# Editing a nanobody against a MafI family immunity protein

The target is a MafI family immunity protein from Gammaproteobacteria, or possibly one domain of it. The binding site takes in its N-terminal loop and nearby helical surface.

Target sequence: MATVAGTKLKSLGETFNDRVSAEELNYALSYIDFGEEPLALEMLCDHICEHEIIITKNEYESICKLNSSLNNPLDKNVINHLKSLISS

Starting nanobody sequence: DVQLVESGGGLVQPGGSLRLSCAASGRSSGVELLGWFRQAPGKEREFIGAIELSDNTAYYALSEYGRFTISRDNSKNTLYLQMNSLRPEDTAVYYCAALREDEENDKFVVLYWGQGTLVTVSS

A model of the two together, with the target as the first chain:
């Protein structure tokens, strides 16, 4: 049975289909199937930051909620960087 | 209690599309999401995804590459599952469900099930 966090993370990742290649999304999200949701979140967010991908406020808030529910795998620097990527 | 009635199942050719409907009625106390499951012959029931009643945010456990879309008509309290590019592997009984989140255990909890509607994908 899928977890709540895994389900929400997978759905969040798929919102990036037009901004991130399918190959990179599938790679990051595949870790959910192995119970590695924290790693999957880290990989997705690292890619977003590395490529300066613009995100919505709702996407940022979803990332923050997932980060909290997964026991805060993301560094503060990553969270601050993500915040700077919110479209105005 | 919530009553859930699915409709729209049937026979469809590979590559085709089908939209399932689920009419929800009754008291929704404790229900946080409406969602879809499917059960293929000889397999366990599989979670497809769910939509939050509060803001209609949809979540998908079945990551079959955007072929399935969950939506809701607020005015009719009707849940939809749009299925595109159907394959023989999608043959299953599809169930509507009313759910809540168990945050402590990181699980979705099904409170009510529909009776199911059969989808057959075959040439």
């Amino acid at each position: 049975m899928a977890t709540v966090a895994g389900t929400k993370l997978k759905s969040l990742g798929e919102t990036f289909n037009d901004r991130v290649s399918a190959e990179e999304l599938n790679y990051a999200l595949s870790y959910i199937d192995f119970g590695e949701e924290p790693l999957a979140l880290e990989m997705l967010c690292d890619h977003i930051c590395e490529h300066e991908i613009i995100i919505t406020k709702n996407e940022y808030e979803s990332i923050c909620k997932l980060n909290s529910s997964l026991n805060n795998p993301l560094d503060k620097n990553v969270i601050n960087h993500l915040k700077s990527l919110i479209s105005s | 209690d919530v009553q859930l009635v699915e409709s729209g199942g049937g026979l469809v050719q590979p590559g085709g599309s089908l939209r399932l409907s689920c009419a929800a009625s009754g008291r929704s106390s404790g229900v946080e999401l409406l969602g879809w499951f499917r059960q293929a012959p000889g397999k366990e029931r599989e979670f497809i995804g769910a939509i939050e009643l509060s803001d209609n945010t949809a979540y998908y456990a079945l990551s079959e590459y955007g072929r399935f879309t969950i939506s809701r008509d607020n005015s009719k309290n009707t849940l939809y599952l749009q299925m595109n590019s159907l394959r023989p592997e999608d043959t299953a009984v599809y169930y509507c469900a009313a759910l809540r989140e168990d945050e402590e255990n990181d699980k979705f909890v099904v409170l009510y099930w529909g009776q199911g509607t059969l989808v057959t994908v075959s040439s």

Numbering is sequential along each chain and follows no antibody scheme. All structures and outcomes here come from computed predictions, not from measurements.

In the starting binder's CDR3, Glu101, Asp106 and Phe108 gather around target Val4. Binder Glu52 and Glu101 form salt bridges with target Lys8, while binder Tyr59 lies against target Lys8 and Ser11. From the framework, Phe37 touches target Met1, and the Tyr60 backbone hydrogen-bonds to target Ser11.

Each variant is made from the best design so far, called the reference, and is compared with it. Edits carry forward only when a variant becomes the reference.

## 1. F108Y

Binder Phe108, in CDR3, rests against target Val4 and Thr7. What happens when F108Y adds a hydroxyl to its ring?

Computed binding stays about level, and the starting design remains the reference. Tyr108 keeps both contacts and also reaches target Met1 and Thr3, while binder Ser63 gains a hydrogen bond to target Glu14. The preserved ring probably matters more than these additions.

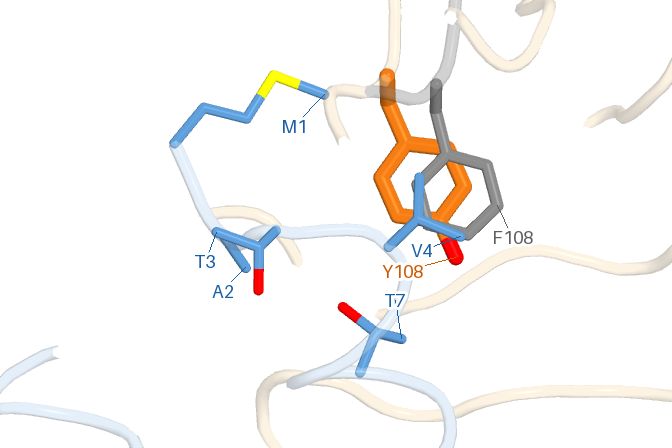
F108Y, with the old side chain in gray, the new one in orange, and target Met1, Ala2, Thr3, Val4 and Thr7 in blue. Dashes in these pictures mark polar contacts in a single prediction; the discussion ignores those that don't recur across predictions.

## 2. F108M

F108M replaces the same ring, beside target Val4 and Thr7, with a flexible hydrophobic chain. How does methionine compare?

The variant scores far below the reference. No reliable pose emerges, so its contacts are unknown. Hydrophobic character alone appears insufficient, perhaps because methionine lacks a broad, rigid face.

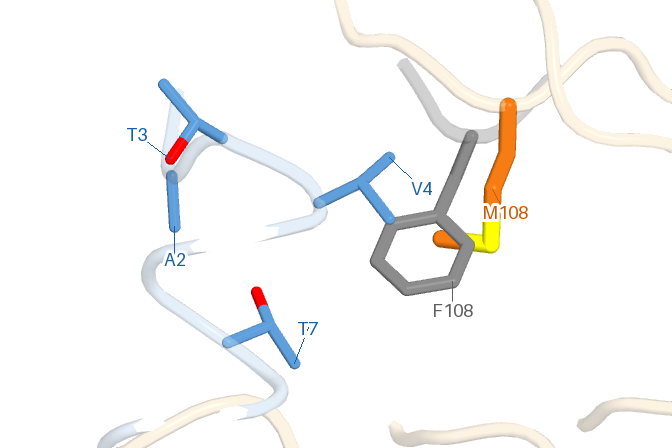
F108M with target Ala2, Thr3, Val4 and Thr7.

## 3. F108S

F108S puts a small polar side chain where the binder's ring meets target Val4 and Thr7. What does serine do here?

It is predicted to diminish binding sharply, and the binder cannot be placed with confidence. Serine can form hydrogen bonds, but it probably leaves too little surface to replace the ring's packing.

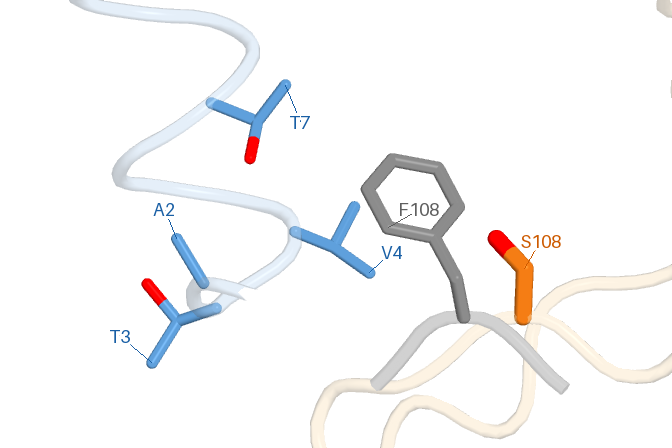
F108S with target Ala2, Thr3, Val4 and Thr7.

## 4. D106Y

Binder Asp106, in CDR3, touches target Val4 and shares a backbone-to-backbone hydrogen bond with it. Its side chain also hydrogen-bonds to the backbone of target Val4 and Ala5. What follows from D106Y?

Computed binding goes down steeply, leaving no trustworthy pose. Aspartate suits the exposed backbone NH groups at the start of a helix. Tyrosine likely forfeits those bonds and may be too long for the space.

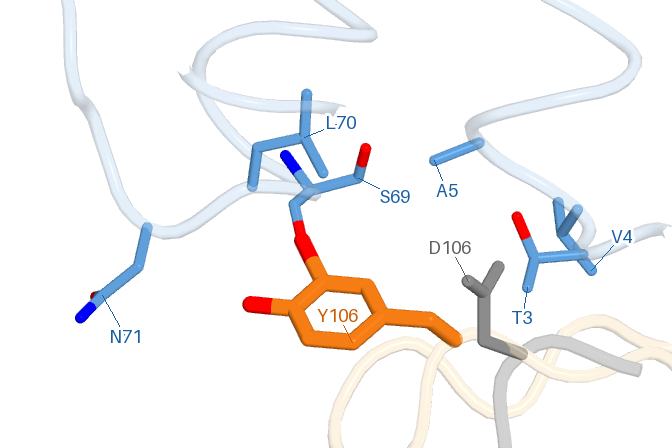
D106Y with target Thr3, Val4, Ala5, Ser69, Leu70 and Asn71.

## 5. K107V

Binder Lys107, in CDR3, only grazes target Val4. How does K107V, which makes it short, branched and uncharged, affect the prediction?

The variant roughly ties with the reference, so lysine stays. Val107 is just as marginal a neighbour of target Val4, suggesting that neither side chain contributes much in this pose.

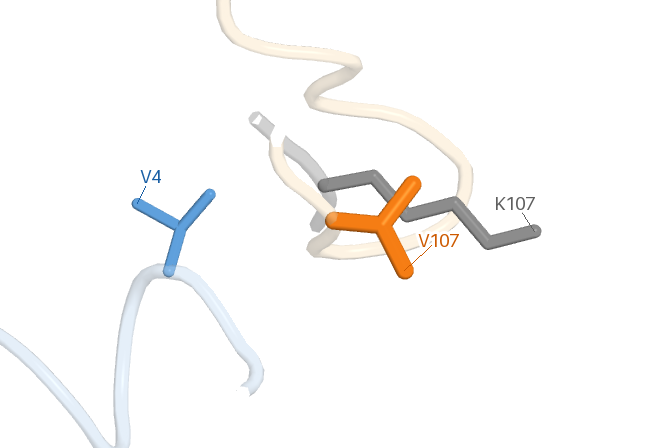
K107V with target Val4.

## 6. S28D

Binder Ser28, in CDR1, has no consistent contact with the target. What comes of adding a negative charge through S28D?

Predicted binding is essentially unchanged, and the edit is left behind. Asp28 finds no lasting partner either, so its charge is probably too distant to matter.

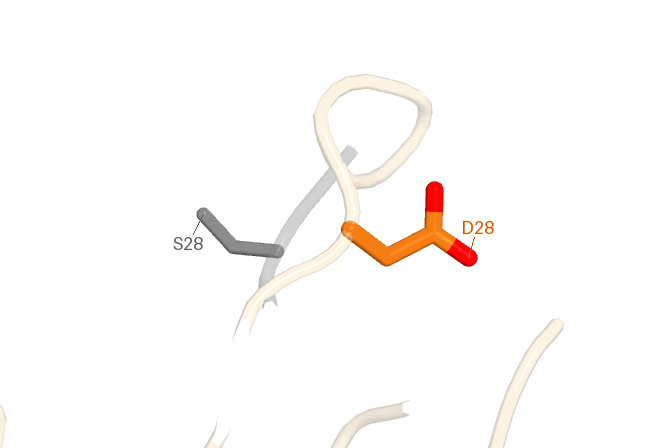
S28D, with the old binder laid onto the new pose and no target residue near enough to draw.

## 7. G30S and E103G

Neither Gly30 in the binder's CDR1 nor Glu103 in its CDR3 steadily touches the target. G30S removes a glycine, while E103G introduces one and removes a charge. How does the pair fare?

It scores about level with the reference and is not kept. Both new residues still lack steady target contacts, which likely explains the indifference, although neither edit is tested alone.

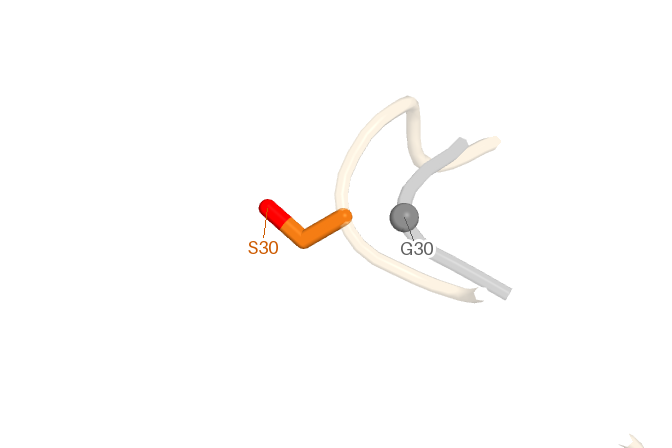
G30S, with no target residue near enough to draw.

## 8. E101M and D106G

In CDR3, binder Glu101 touches target Val4 and pairs with target Lys8, while binder Asp106 hydrogen-bonds to the target backbone at Val4 and Ala5. What is the joint effect of E101M and D106G?

The variant comes out far behind in the prediction, without a dependable pose. Methionine cannot form the salt bridge, and glycine has no side chain to bond with and may loosen the loop. Either edit, or both, could be responsible.

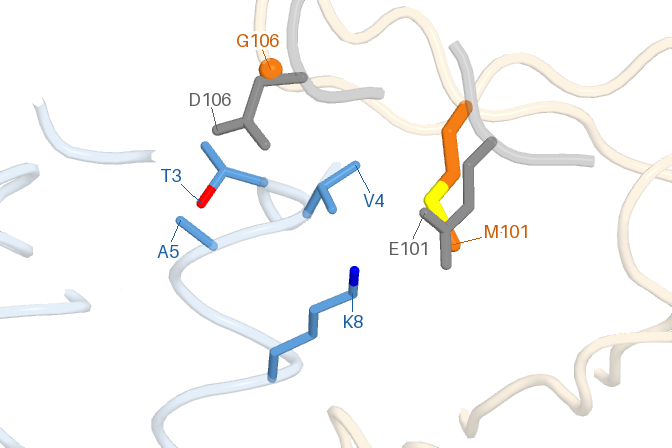
D106G and E101M with target Thr3, Val4, Ala5 and Lys8.

## 9. Y59W and D106H

Y59W enlarges the CDR2 ring lying against target Lys8 and Ser11. D106H replaces the CDR3 aspartate bonded to target Val4 and Ala5. Where does this combination land?

It is predicted to boost binding and becomes the reference, carrying both edits forward. Trp59 keeps the old contacts and extends to target Ser62. His106 retains only the backbone-to-backbone bond with target Val4. Elsewhere, binder Glu52 and Asp55 gain salt bridges to target Lys65, and binder Lys107 hydrogen-bonds to the backbone of target Met1.

The broader ring may settle CDR2 against the helices, but the credit cannot be divided between the edits. Aspartate at 106 is evidently dispensable in this setting.

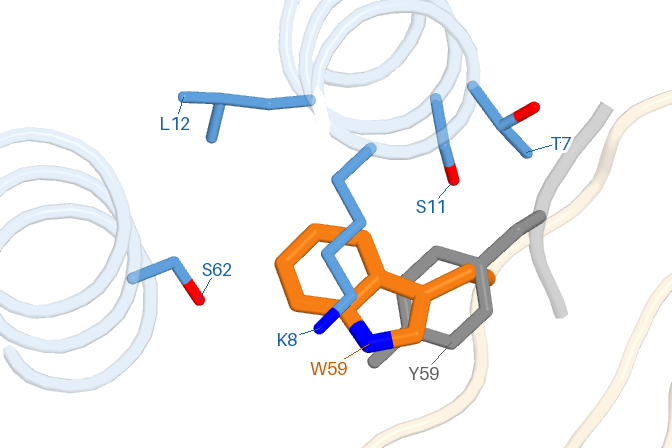
Y59W with target Thr7, Lys8, Ser11, Leu12 and Ser62.

## 10. T57E

Binder Thr57, in CDR2, makes only glancing contact with target Lys65. What happens when T57E places a negative charge there?

Computed binding goes down, so threonine stays. Glu57 does form a salt bridge with target Lys65, but binder Glu52 loses its own, and binder Glu101 loses its bridge to target Lys8. CDR3 contacts also shift along the target's N-terminal loop. The added acid may compete for a lysine that already has partners.

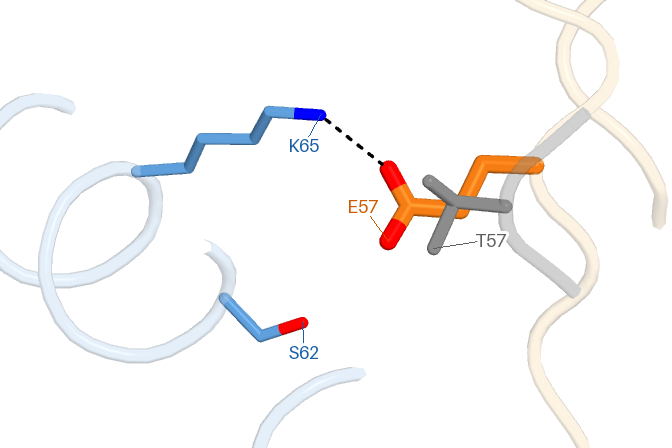
T57E with target Ser62 and Lys65.

## 11. W59Y and K107Y

Binder Trp59 covers target Lys8, Ser11 and Ser62, and binder Lys107 bonds to the backbone of target Met1. How does the design respond when W59Y and K107Y put tyrosine at both positions?

This variant scores below the reference and is set aside. Tyr59 falls short of target Ser62, and Tyr107 trades the hydrogen bond for contact with target Thr3. Binder Glu52 and Asp55 lose their bridges to target Lys65. That fits a role for tryptophan in positioning CDR2, though K107Y may share the blame.

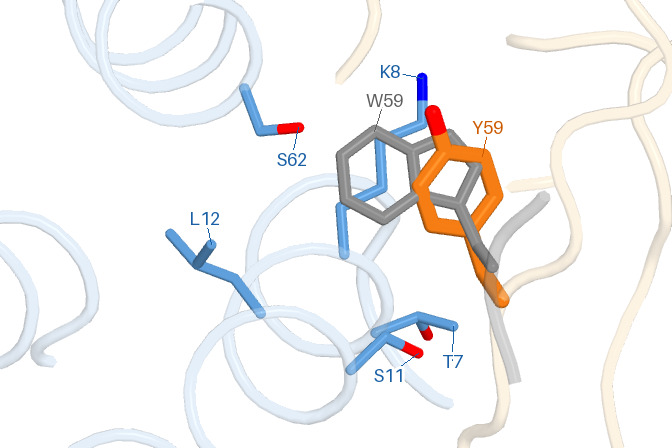
W59Y with target Thr7, Lys8, Ser11, Leu12 and Ser62.

## 12. E101M and F108K

E101M replaces the CDR3 acid that touches target Val4 and pairs with target Lys8. F108K exchanges the ring against target Val4 and Thr7 for a positively charged chain. What do they do together?

They are predicted to diminish binding greatly, and no convincing pose is found. Lysine probably suits the packing around target Val4 poorly, and the missing acid may add to the cost. Their separate effects remain unknown.

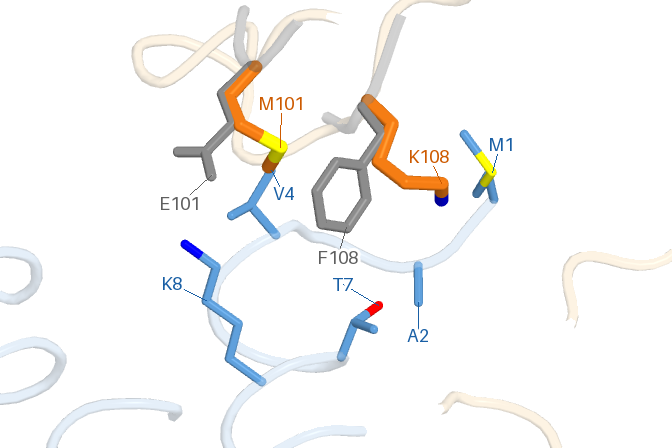
F108K and E101M laid onto the earlier design's pose, with target Met1, Ala2, Val4, Thr7 and Lys8.

## 13. F108A

Binder Phe108 still sits against target Val4 and Thr7. What results when F108A shortens it to a methyl group?

The variant comes out behind in the prediction. Ala108 merely brushes target Met1 and Val4. Binder Trp59 shifts from target Ser11 toward Val4 and Thr7, and the bridges from binder Glu52 to target Lys65 and binder Glu101 to target Lys8 disappear.

The ring seems to steady the wider interface. The drop is milder than with methionine or serine, but those variants come from a different reference.

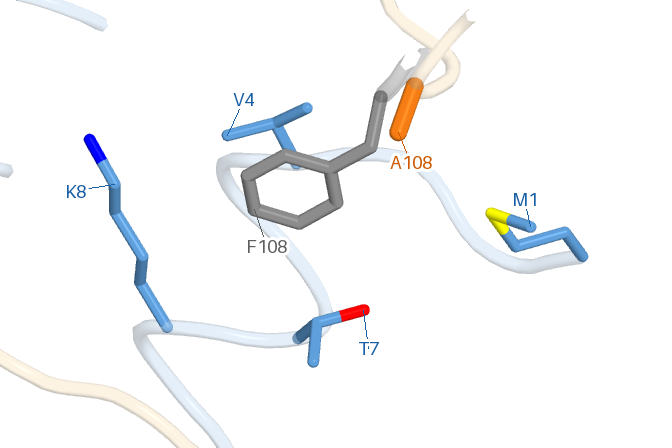
F108A with target Met1, Val4, Thr7 and Lys8.

## 14. L33Y

Binder Leu33, in CDR1, makes no lasting contact with the target. What is the effect of L33Y, which introduces a ring bearing a hydroxyl?

Computed binding goes up, and this variant becomes the reference. Tyr33 both lies against target Lys8 and hydrogen-bonds to it, while binder Glu101 gives up its bridge to that lysine. Binder Lys107 trades its bond to target Met1 for contact with Ala2, whose backbone now bonds to that of binder Phe108.

Tyrosine's reach likely lets it serve both parts of the lysine, with the ring against the carbon chain and the hydroxyl at the charged tip.

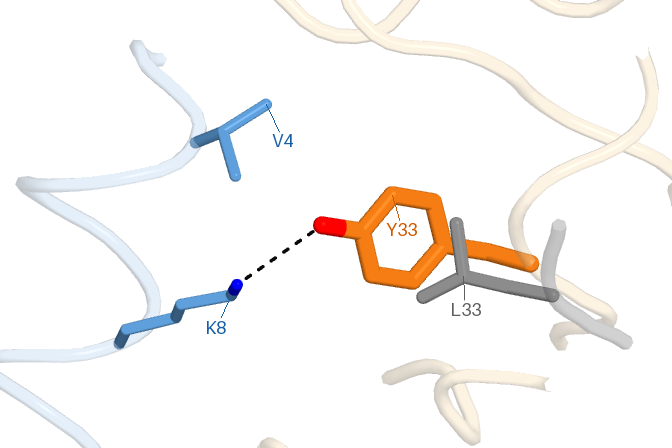
L33Y with target Val4 and Lys8.

## 15. E52R

Binder Glu52, in CDR2, forms salt bridges with target Lys8 and Lys65. How does E52R, a charge reversal, change the prediction?

The variant scores far below the reference, so glutamate stays. Arg52 brings positive charge close to target Lys8. Binder Tyr33 loses its contacts with that lysine, and binder Asp55 loses its bridge to target Lys65. Repulsion, perhaps with added bulk, appears to disrupt the surrounding network.

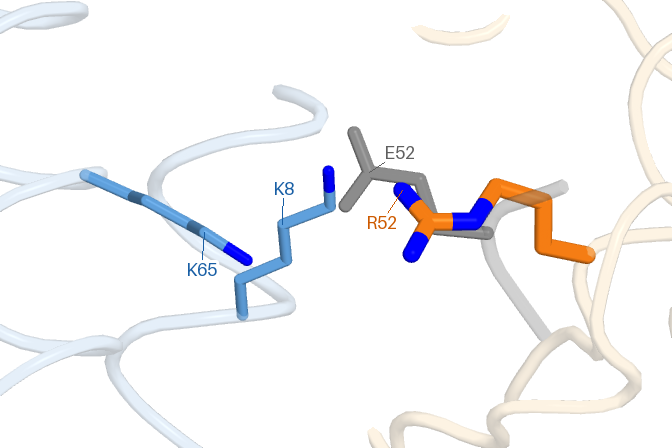
E52R with target Lys8 and Lys65.

## 16. F108W

Binder Phe108 now touches target Met1, Val4 and Thr7 and shares a backbone hydrogen bond with target Ala2. What does the larger ring system of F108W do?

It comes out ahead in the prediction, making this variant the reference. Trp108 preserves all those contacts and adds a hydrogen bond to target Thr7. The indole probably suits this spot because it combines a flat packing face with an NH that can bond to threonine.

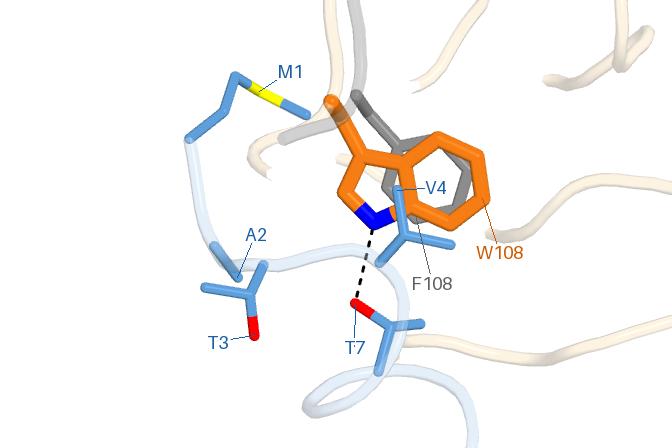
F108W with target Met1, Ala2, Thr3, Val4 and Thr7.

## The final design

The best design overall carries L33Y, Y59W, D106H and F108W. It scores far above the start in predicted binding, with a confidently modelled interface.

Final sequence: DVQLVESGGGLVQPGGSLRLSCAASGRSSGVEYLGWFRQAPGKEREFIGAIELSDNTAWYALSEYGRFTISRDNSKNTLYLQMNSLRPEDTAVYYCAALREDEENHKWVVLYWGQGTLVTVSS

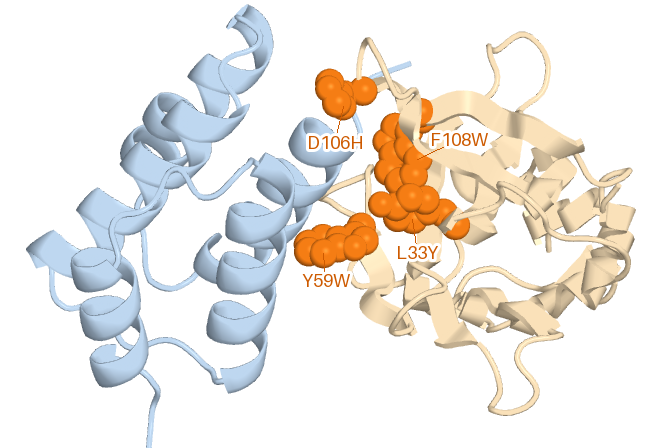
The whole final complex, with the target in pale blue, the binder in pale orange and the side chains that differ from the start as orange spheres.

## What this target wants from a binder

The predictions favor an aromatic residue at binder position 108, against target Met1, Val4 and Thr7, with tryptophan the best of those tried. They also favor Tyr33 beside target Lys8. Trp59 across target Lys8, Ser11 and Ser62 looks useful, though it is never tested alone. Position 106 supplies a backbone bond to target Val4 and accepts aspartate or, alongside Trp59, histidine.

Around target Lys8 and Lys65, the favored arrangement has acidic binder Glu52 bridging both, with Asp55 and neutral Thr57 also engaging Lys65. The unedited framework completes the modelled interface: Phe37 and Phe47 meet target Met1, Tyr60 bonds to target Ser11, and Ser63 to target Glu14.

The predictions argue against nonaromatic residues at binder position 108, arginine at 52, an extra acid at 57, tyrosine at 106, and E101M combined with D106G. The edits tried at 28, 30 and 103 make little difference. A new contact is best judged by what happens to its neighbours, since even an added salt bridge can accompany weaker predicted binding.